Side-chain variants of a minibinder against a FeoA-like protein

The target is the ferrous iron transporter FeoA-like domain-containing protein from Pseudomonadota.

Target sequence: MMISPQPIDAASLPGQGPEAAHRPLGALHRGFSGHVFRILPAAHSNTLPAEEMERRLIELGFVEGARVAILHEGLFGRDPIAVRVNGATVALRRREAMAILVS

Starting minibinder sequence: GFTREEKIRIFEIFKKLFPEHAEETDFWLKLAEGDKGFHYIMKAIVDVWYENFSEEFREEVDKIQ

All structures and effects on binding described here are computational predictions, not experimental measurements.

1. The first variant carries asparagine in place of Tyr40, in the binder's third helix. The tyrosine lies against target Arg93 and Glu96, hydrogen bonding to Glu96 and the Arg93 backbone. Relative to the starting design the predicted effect is positive, and this variant becomes the running best. Asn40 touches target Val90 and hydrogen bonds to the Ala91 backbone, while the pose shifts and binder Glu24 gains a hydrogen bond to target His72. A short amide may suit this strand's backbone, although the repositioning could matter as much.

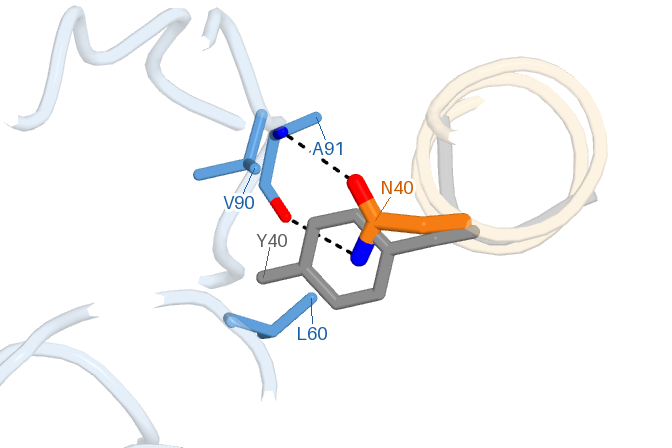
Asparagine (orange) in place of Tyr40 (gray), with target Leu60, Val90 and Ala91 (blue) and the old binder superposed on the new pose. Each close-up shows one of several predicted models, with close polar atoms joined by dashes; the discussion ignores those that don't recur across predictions.

2. Leucine is tried in place of Glu24, a second-helix residue that hydrogen bonds to target His72 and also touches Leu75. The calculation disfavors the edit. Leu24 rests against target Gly74 and Leu75, and binder Trp28 loses contact with His72. Nonpolar packing apparently does not make up for the bond to the histidine.

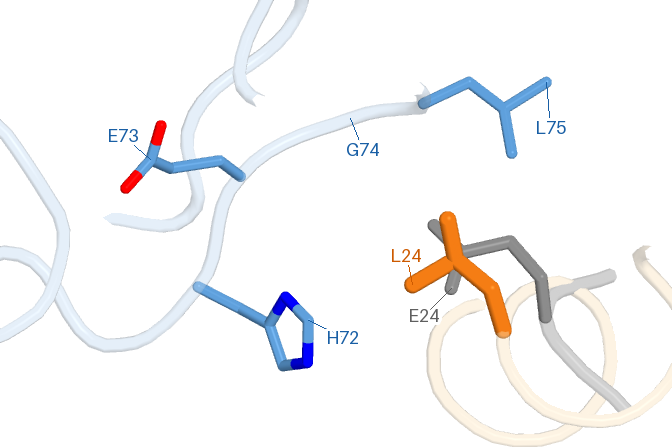
Leucine in place of Glu24, with target His72, Glu73, Gly74 and Leu75.

3. This variant has glutamate in place of Ile41, which packs from the third helix against target Val90 and Ala91. The predicted effect is negative. Glu41 touches target Pro80 and Ala91 but lies near Glu96, and binder Asn40 loses its hydrogen bond to the target backbone. Repulsion between the carboxylates and the cost of placing a charge against nonpolar residues probably both contribute.

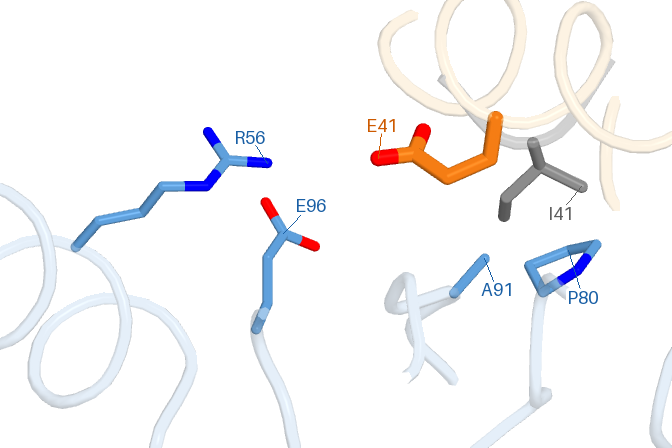
Glutamate in place of Ile41, with target Arg56, Pro80, Ala91 and Glu96 and the old binder superposed on the new pose.

4. Serine is introduced in place of Asp35, which lies in the loop between the binder's second and third helices and has no persistent target contact. The calculation strongly favors the edit, and it is carried forward. Ser35 hydrogen bonds to the backbone of target Thr89. The likely advantage is that a small, neutral hydroxyl, able to donate as well as accept, pairs with the strand more readily than a carboxylate.

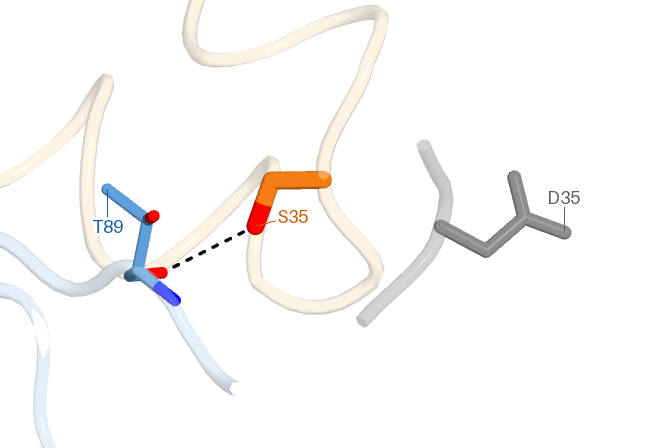
Serine in place of Asp35, with target Thr89 and the old binder superposed on the new pose.

5. The next edit puts phenylalanine in place of Glu24, the binder residue that bonds to target His72 and touches Leu75. Its predicted effect is strongly negative. The ring settles against target Gly74 and Leu75 but offers no equivalent hydrogen bond, which again points to the polar interaction with His72.

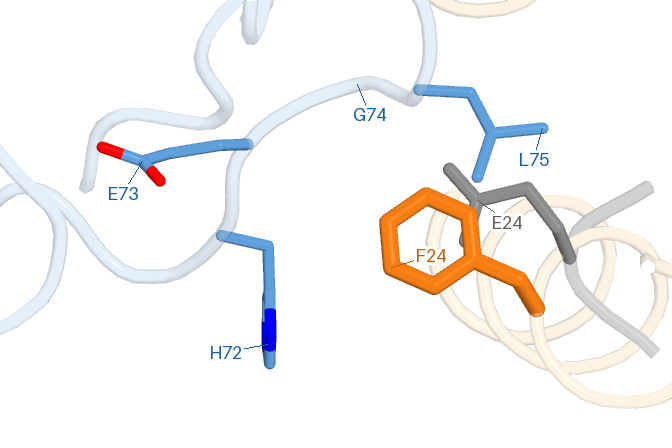
Phenylalanine in place of Glu24, with target His72, Glu73, Gly74 and Leu75.

6. Histidine is tested in place of Trp28, whose indole extends from the second helix onto target His72, Pro80 and Ala82. This variant is heavily disfavored by the calculation. The binder cannot be placed reliably, so no new contacts can be assigned. The smaller, more polar ring may fail to cover the surface that the indole occupies.

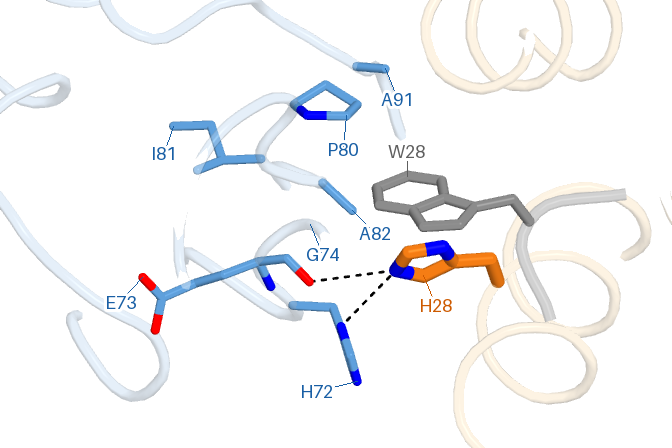
Histidine in place of Trp28, with target residues including His72, Pro80 and Ala82.

7. Valine stands in place of His21, which touches target Leu75 from the loop after the binder's first helix. A negative effect is predicted. Val21 still reaches Leu75, but the losses elsewhere include the bond from binder Ser35 to target Thr89 and a salt bridge from binder Glu51 to target Arg95. The cost may therefore be indirect, with the branched side chain altering how the binder sits.

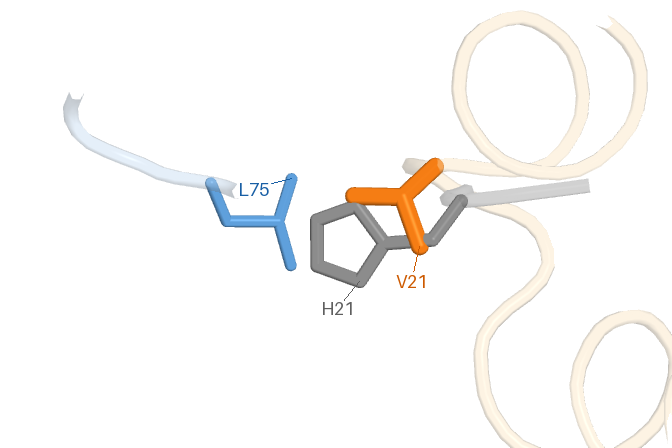
Valine in place of His21, with target Leu75.

8. This variant has serine in place of Trp28, the binder residue covering target His72, Pro80 and Ala82. The predicted effect is strongly negative. The modelled arrangement is too uncertain to interpret, but removing the indole presumably takes away packing that helps to locate the binder.

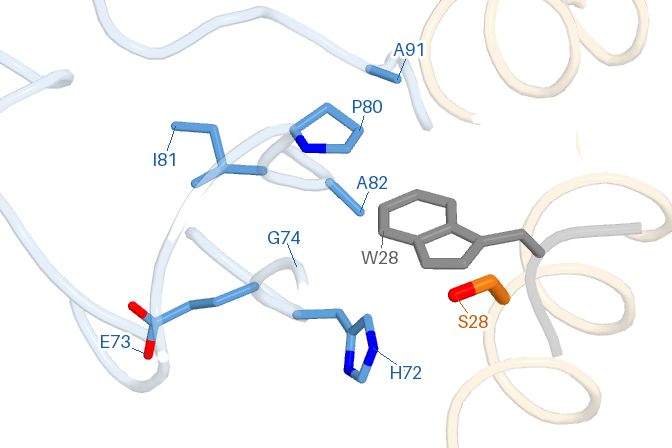
Serine in place of Trp28, with target residues including His72, Pro80 and Ala82.

9. Tyrosine is tried in place of Val48, a third-helix residue in contact with target Asp79, Pro80 and Arg93. The calculation disfavors it by a wide margin. Tyr48 retains Asp79 and Pro80 but not Arg93, binder Glu51 loses its salt bridge to target Arg95, and binder Asn52 leaves target Phe76. The ring seems too bulky to fit without disturbing its neighbors.

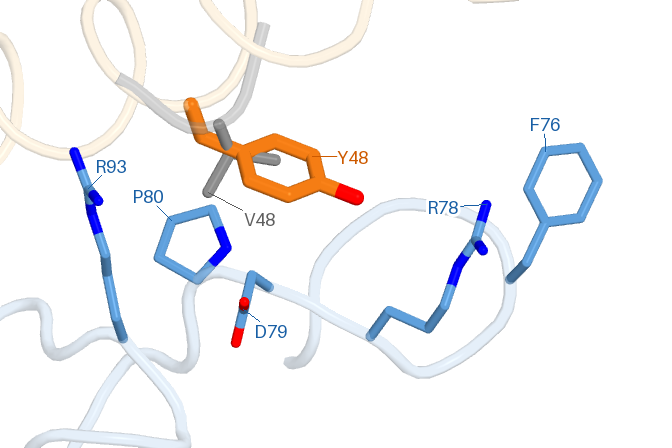
Tyrosine in place of Val48, with target Phe76, Arg78, Asp79, Pro80 and Arg93.

10. Isoleucine is introduced in place of Glu24, the binder's hydrogen-bonding partner for target His72 and a neighbor of Leu75. The predicted effect is large and negative. Ile24 touches His72 without bonding to it, and the links from binder Ser35 to target Thr89 and from binder Glu51 to target Arg95 disappear. Leucine, phenylalanine and isoleucine differ in shape yet all lose the His72 bond, the likeliest common cause.

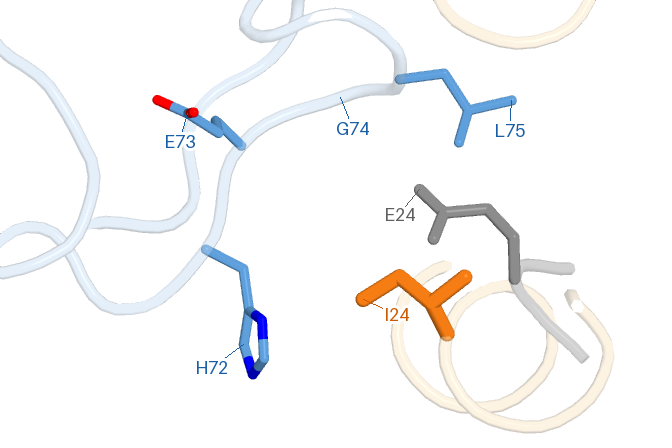
Isoleucine in place of Glu24, with target His72, Glu73, Gly74 and Leu75.

11. The next variant carries histidine in place of Gly37, a binder loop residue with no lasting target contact. It is strongly favored by the calculation and becomes the running best. His37 packs against target Leu60 and Val90, while binder Asn40 gains contact with Leu60 and binder Ser35 with target Thr89. The ring probably covers a nonpolar patch that glycine leaves open and helps to seat the surrounding loop.

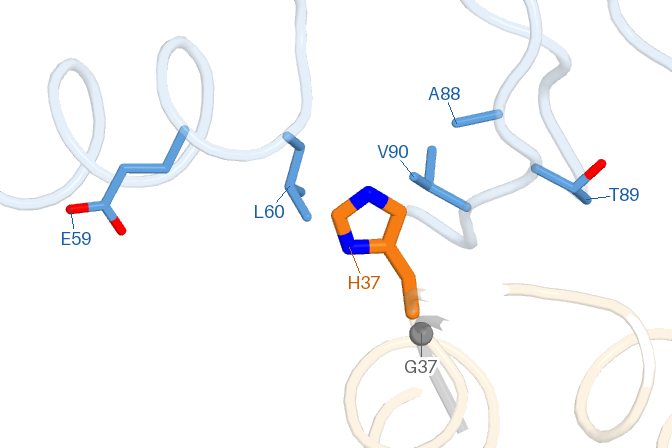
Histidine in place of Gly37, with target Glu59, Leu60, Ala88, Thr89 and Val90.

12. Tyrosine is tested in place of Asn52, which meets target Phe76 at the end of the third helix. The predicted effect is essentially neutral, and the edit is not kept. Tyr52 retains Phe76 and hydrogen bonds to the backbone of target Gly77, while binder Phe14 and His21 exchange target Leu75 for Phe76. The gains and losses may simply cancel.

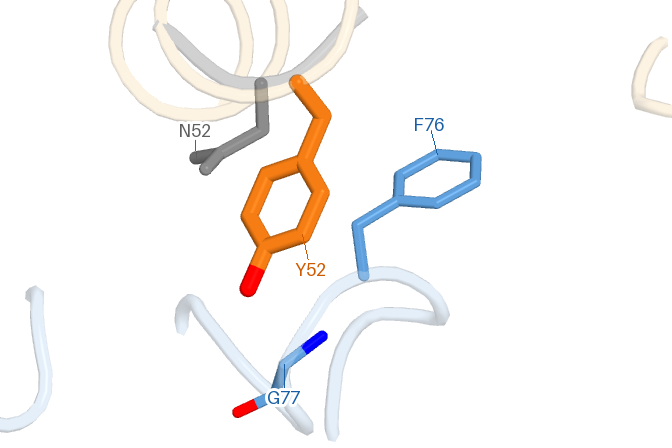
Tyrosine in place of Asn52, with target Phe76 and Gly77.

13. Serine in place of Trp28 is now examined in the binder containing His37, where the indole still lies on target His72, Pro80 and Ala82. The calculation strongly disfavors this variant. Ser28 hydrogen bonds to His72 but reaches neither Pro80 nor Ala82, and binder His37 and Asn40 separate from target Leu60. A hydrogen bond appears to be a poor substitute for broad aromatic packing here.

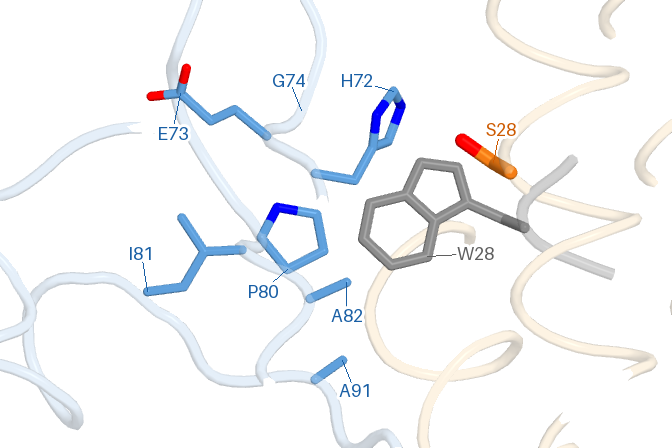
Serine in place of Trp28, with target residues including His72, Pro80 and Ala82.

14. Tyrosine stands in place of His21, the binder loop residue beside target Leu75. The calculation shows no clear preference, so histidine stays. Tyr21 touches both Leu75 and target Phe76, although other contacts lapse, including that of binder Phe14 with Leu75. Taken with the valine result, this suggests that a flat ring suits the position better than a short, branched side chain.

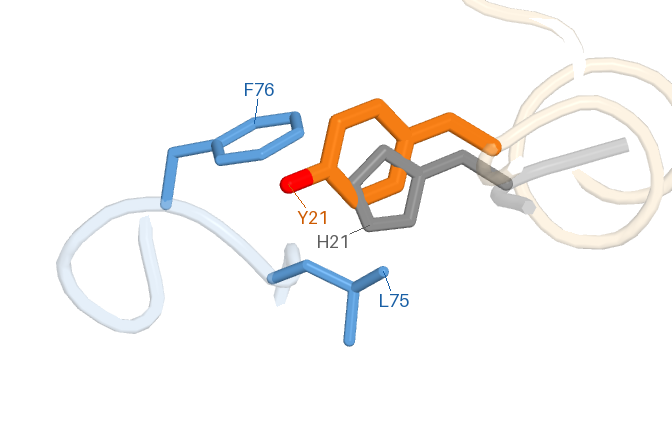
Tyrosine in place of His21, with target Leu75 and Phe76.

15. This edit puts methionine in place of Lys36, a binder loop residue that only grazes target Ala88. Predicted binding is about the same, and the running best is unchanged. Met36 makes no consistent target contact, so neither side chain seems to contribute much to the interface.

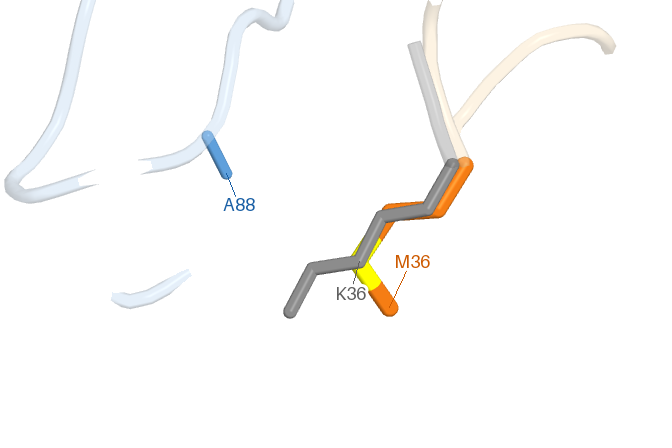
Methionine in place of Lys36, with target Ala88.

16. Glutamate is tried in place of Val48, the binder residue resting on target Asp79, Pro80 and Arg93. Here the predicted effect is negative. Glu48 keeps Asp79 and Pro80 but, like tyrosine, loses Arg93, and binder His37 and Asn40 no longer touch target Leu60. The new carboxylate lies close to that of Asp79, making repulsion a likely contributor.

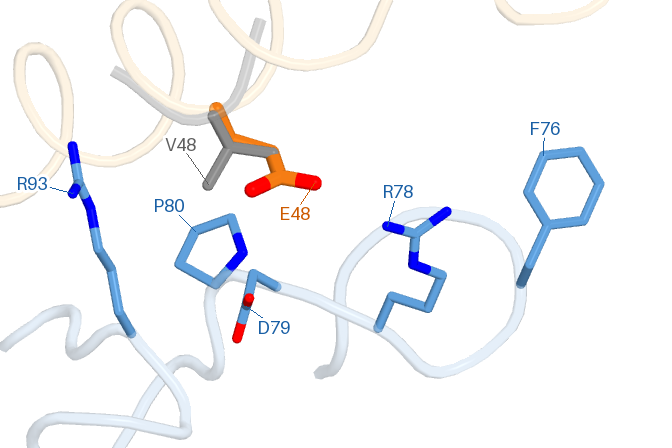
Glutamate in place of Val48, with target Phe76, Arg78, Asp79, Pro80 and Arg93.

17. Glutamine is introduced in place of Trp28, where the binder packs against target His72, Pro80 and Ala82. A strongly negative effect is predicted. Gln28 only brushes target His72 and Gly74, and binder His37 and Asn40 lose target Leu60. As with histidine and serine, a smaller polar side chain appears unable to fill the indole's space.

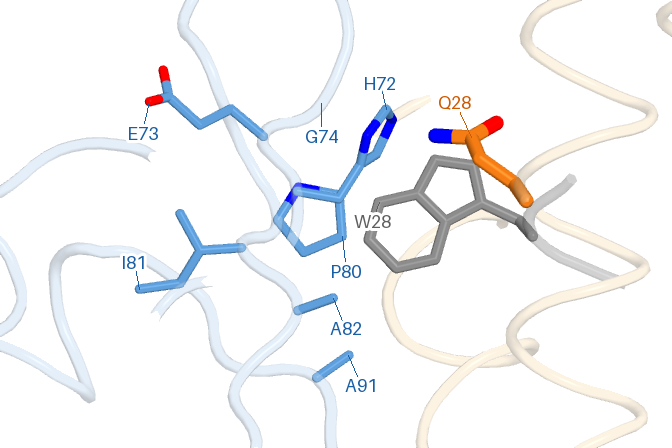
Glutamine in place of Trp28, with target residues including His72, Gly74, Pro80 and Ala82.

18. Lysine is tested in place of Ala22, a residue of the binder's second helix with no stable target contact. The calculation neither favors nor disfavors the edit appreciably, and it is not retained. Lys22 also stays clear of the target, which probably explains why its added length and charge matter little.

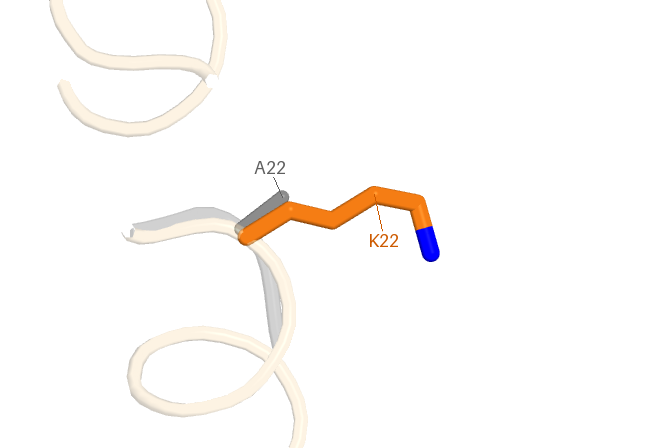
Lysine in place of Ala22, with no target residue near enough to be drawn.

The best design overall is variant 11, which combines asparagine in place of Tyr40, serine in place of Asp35 and histidine in place of Gly37. The calculation strongly favors it over the starting design, and its interface is predicted with confidence.

Final minibinder sequence: GFTREEKIRIFEIFKKLFPEHAEETDFWLKLAEGSKHFHNIMKAIVDVWYENFSEEFREEVDKIQ

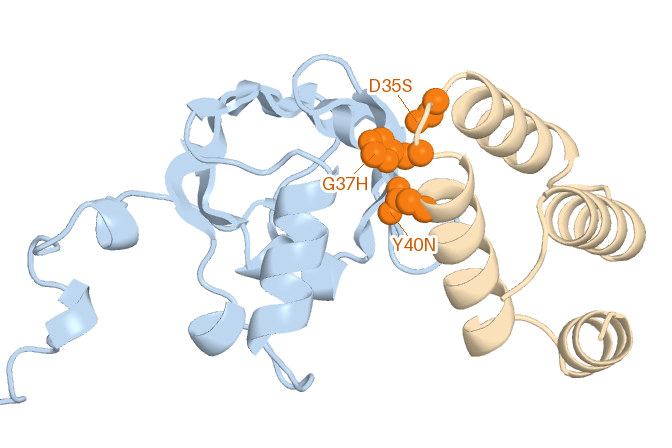
The final complex, with the target pale blue, the binder pale orange and the side chains that differ from the start as orange spheres.

Against this target, the predictions favor a large aromatic side chain at binder position 28, where tryptophan spans target His72, Pro80 and Ala82, and a hydrogen-bonding partner for His72 at position 24, supplied here by glutamate. They also favor short polar residues, Ser35 and Asn40, that bond to the target backbone at Thr89 and Ala91, together with a ring at position 37, where histidine covers target Leu60 and Val90. Compact nonpolar side chains suit binder positions 41 and 48, and either histidine or tyrosine serves at 21 beside target Leu75. Binder Glu51 forms modelled salt bridges with target Arg93 and Arg95, although no variant tests it directly.

The predictions disfavor smaller polar residues at binder position 28, nonpolar residues at 24, valine at 21 and a bulky ring at 48. They likewise argue against negative charge at 41 or 48, close to target Glu96 and Asp79 respectively. The edits tried at binder positions 22, 36 and 52 leave predicted binding about the same, which suggests some freedom there.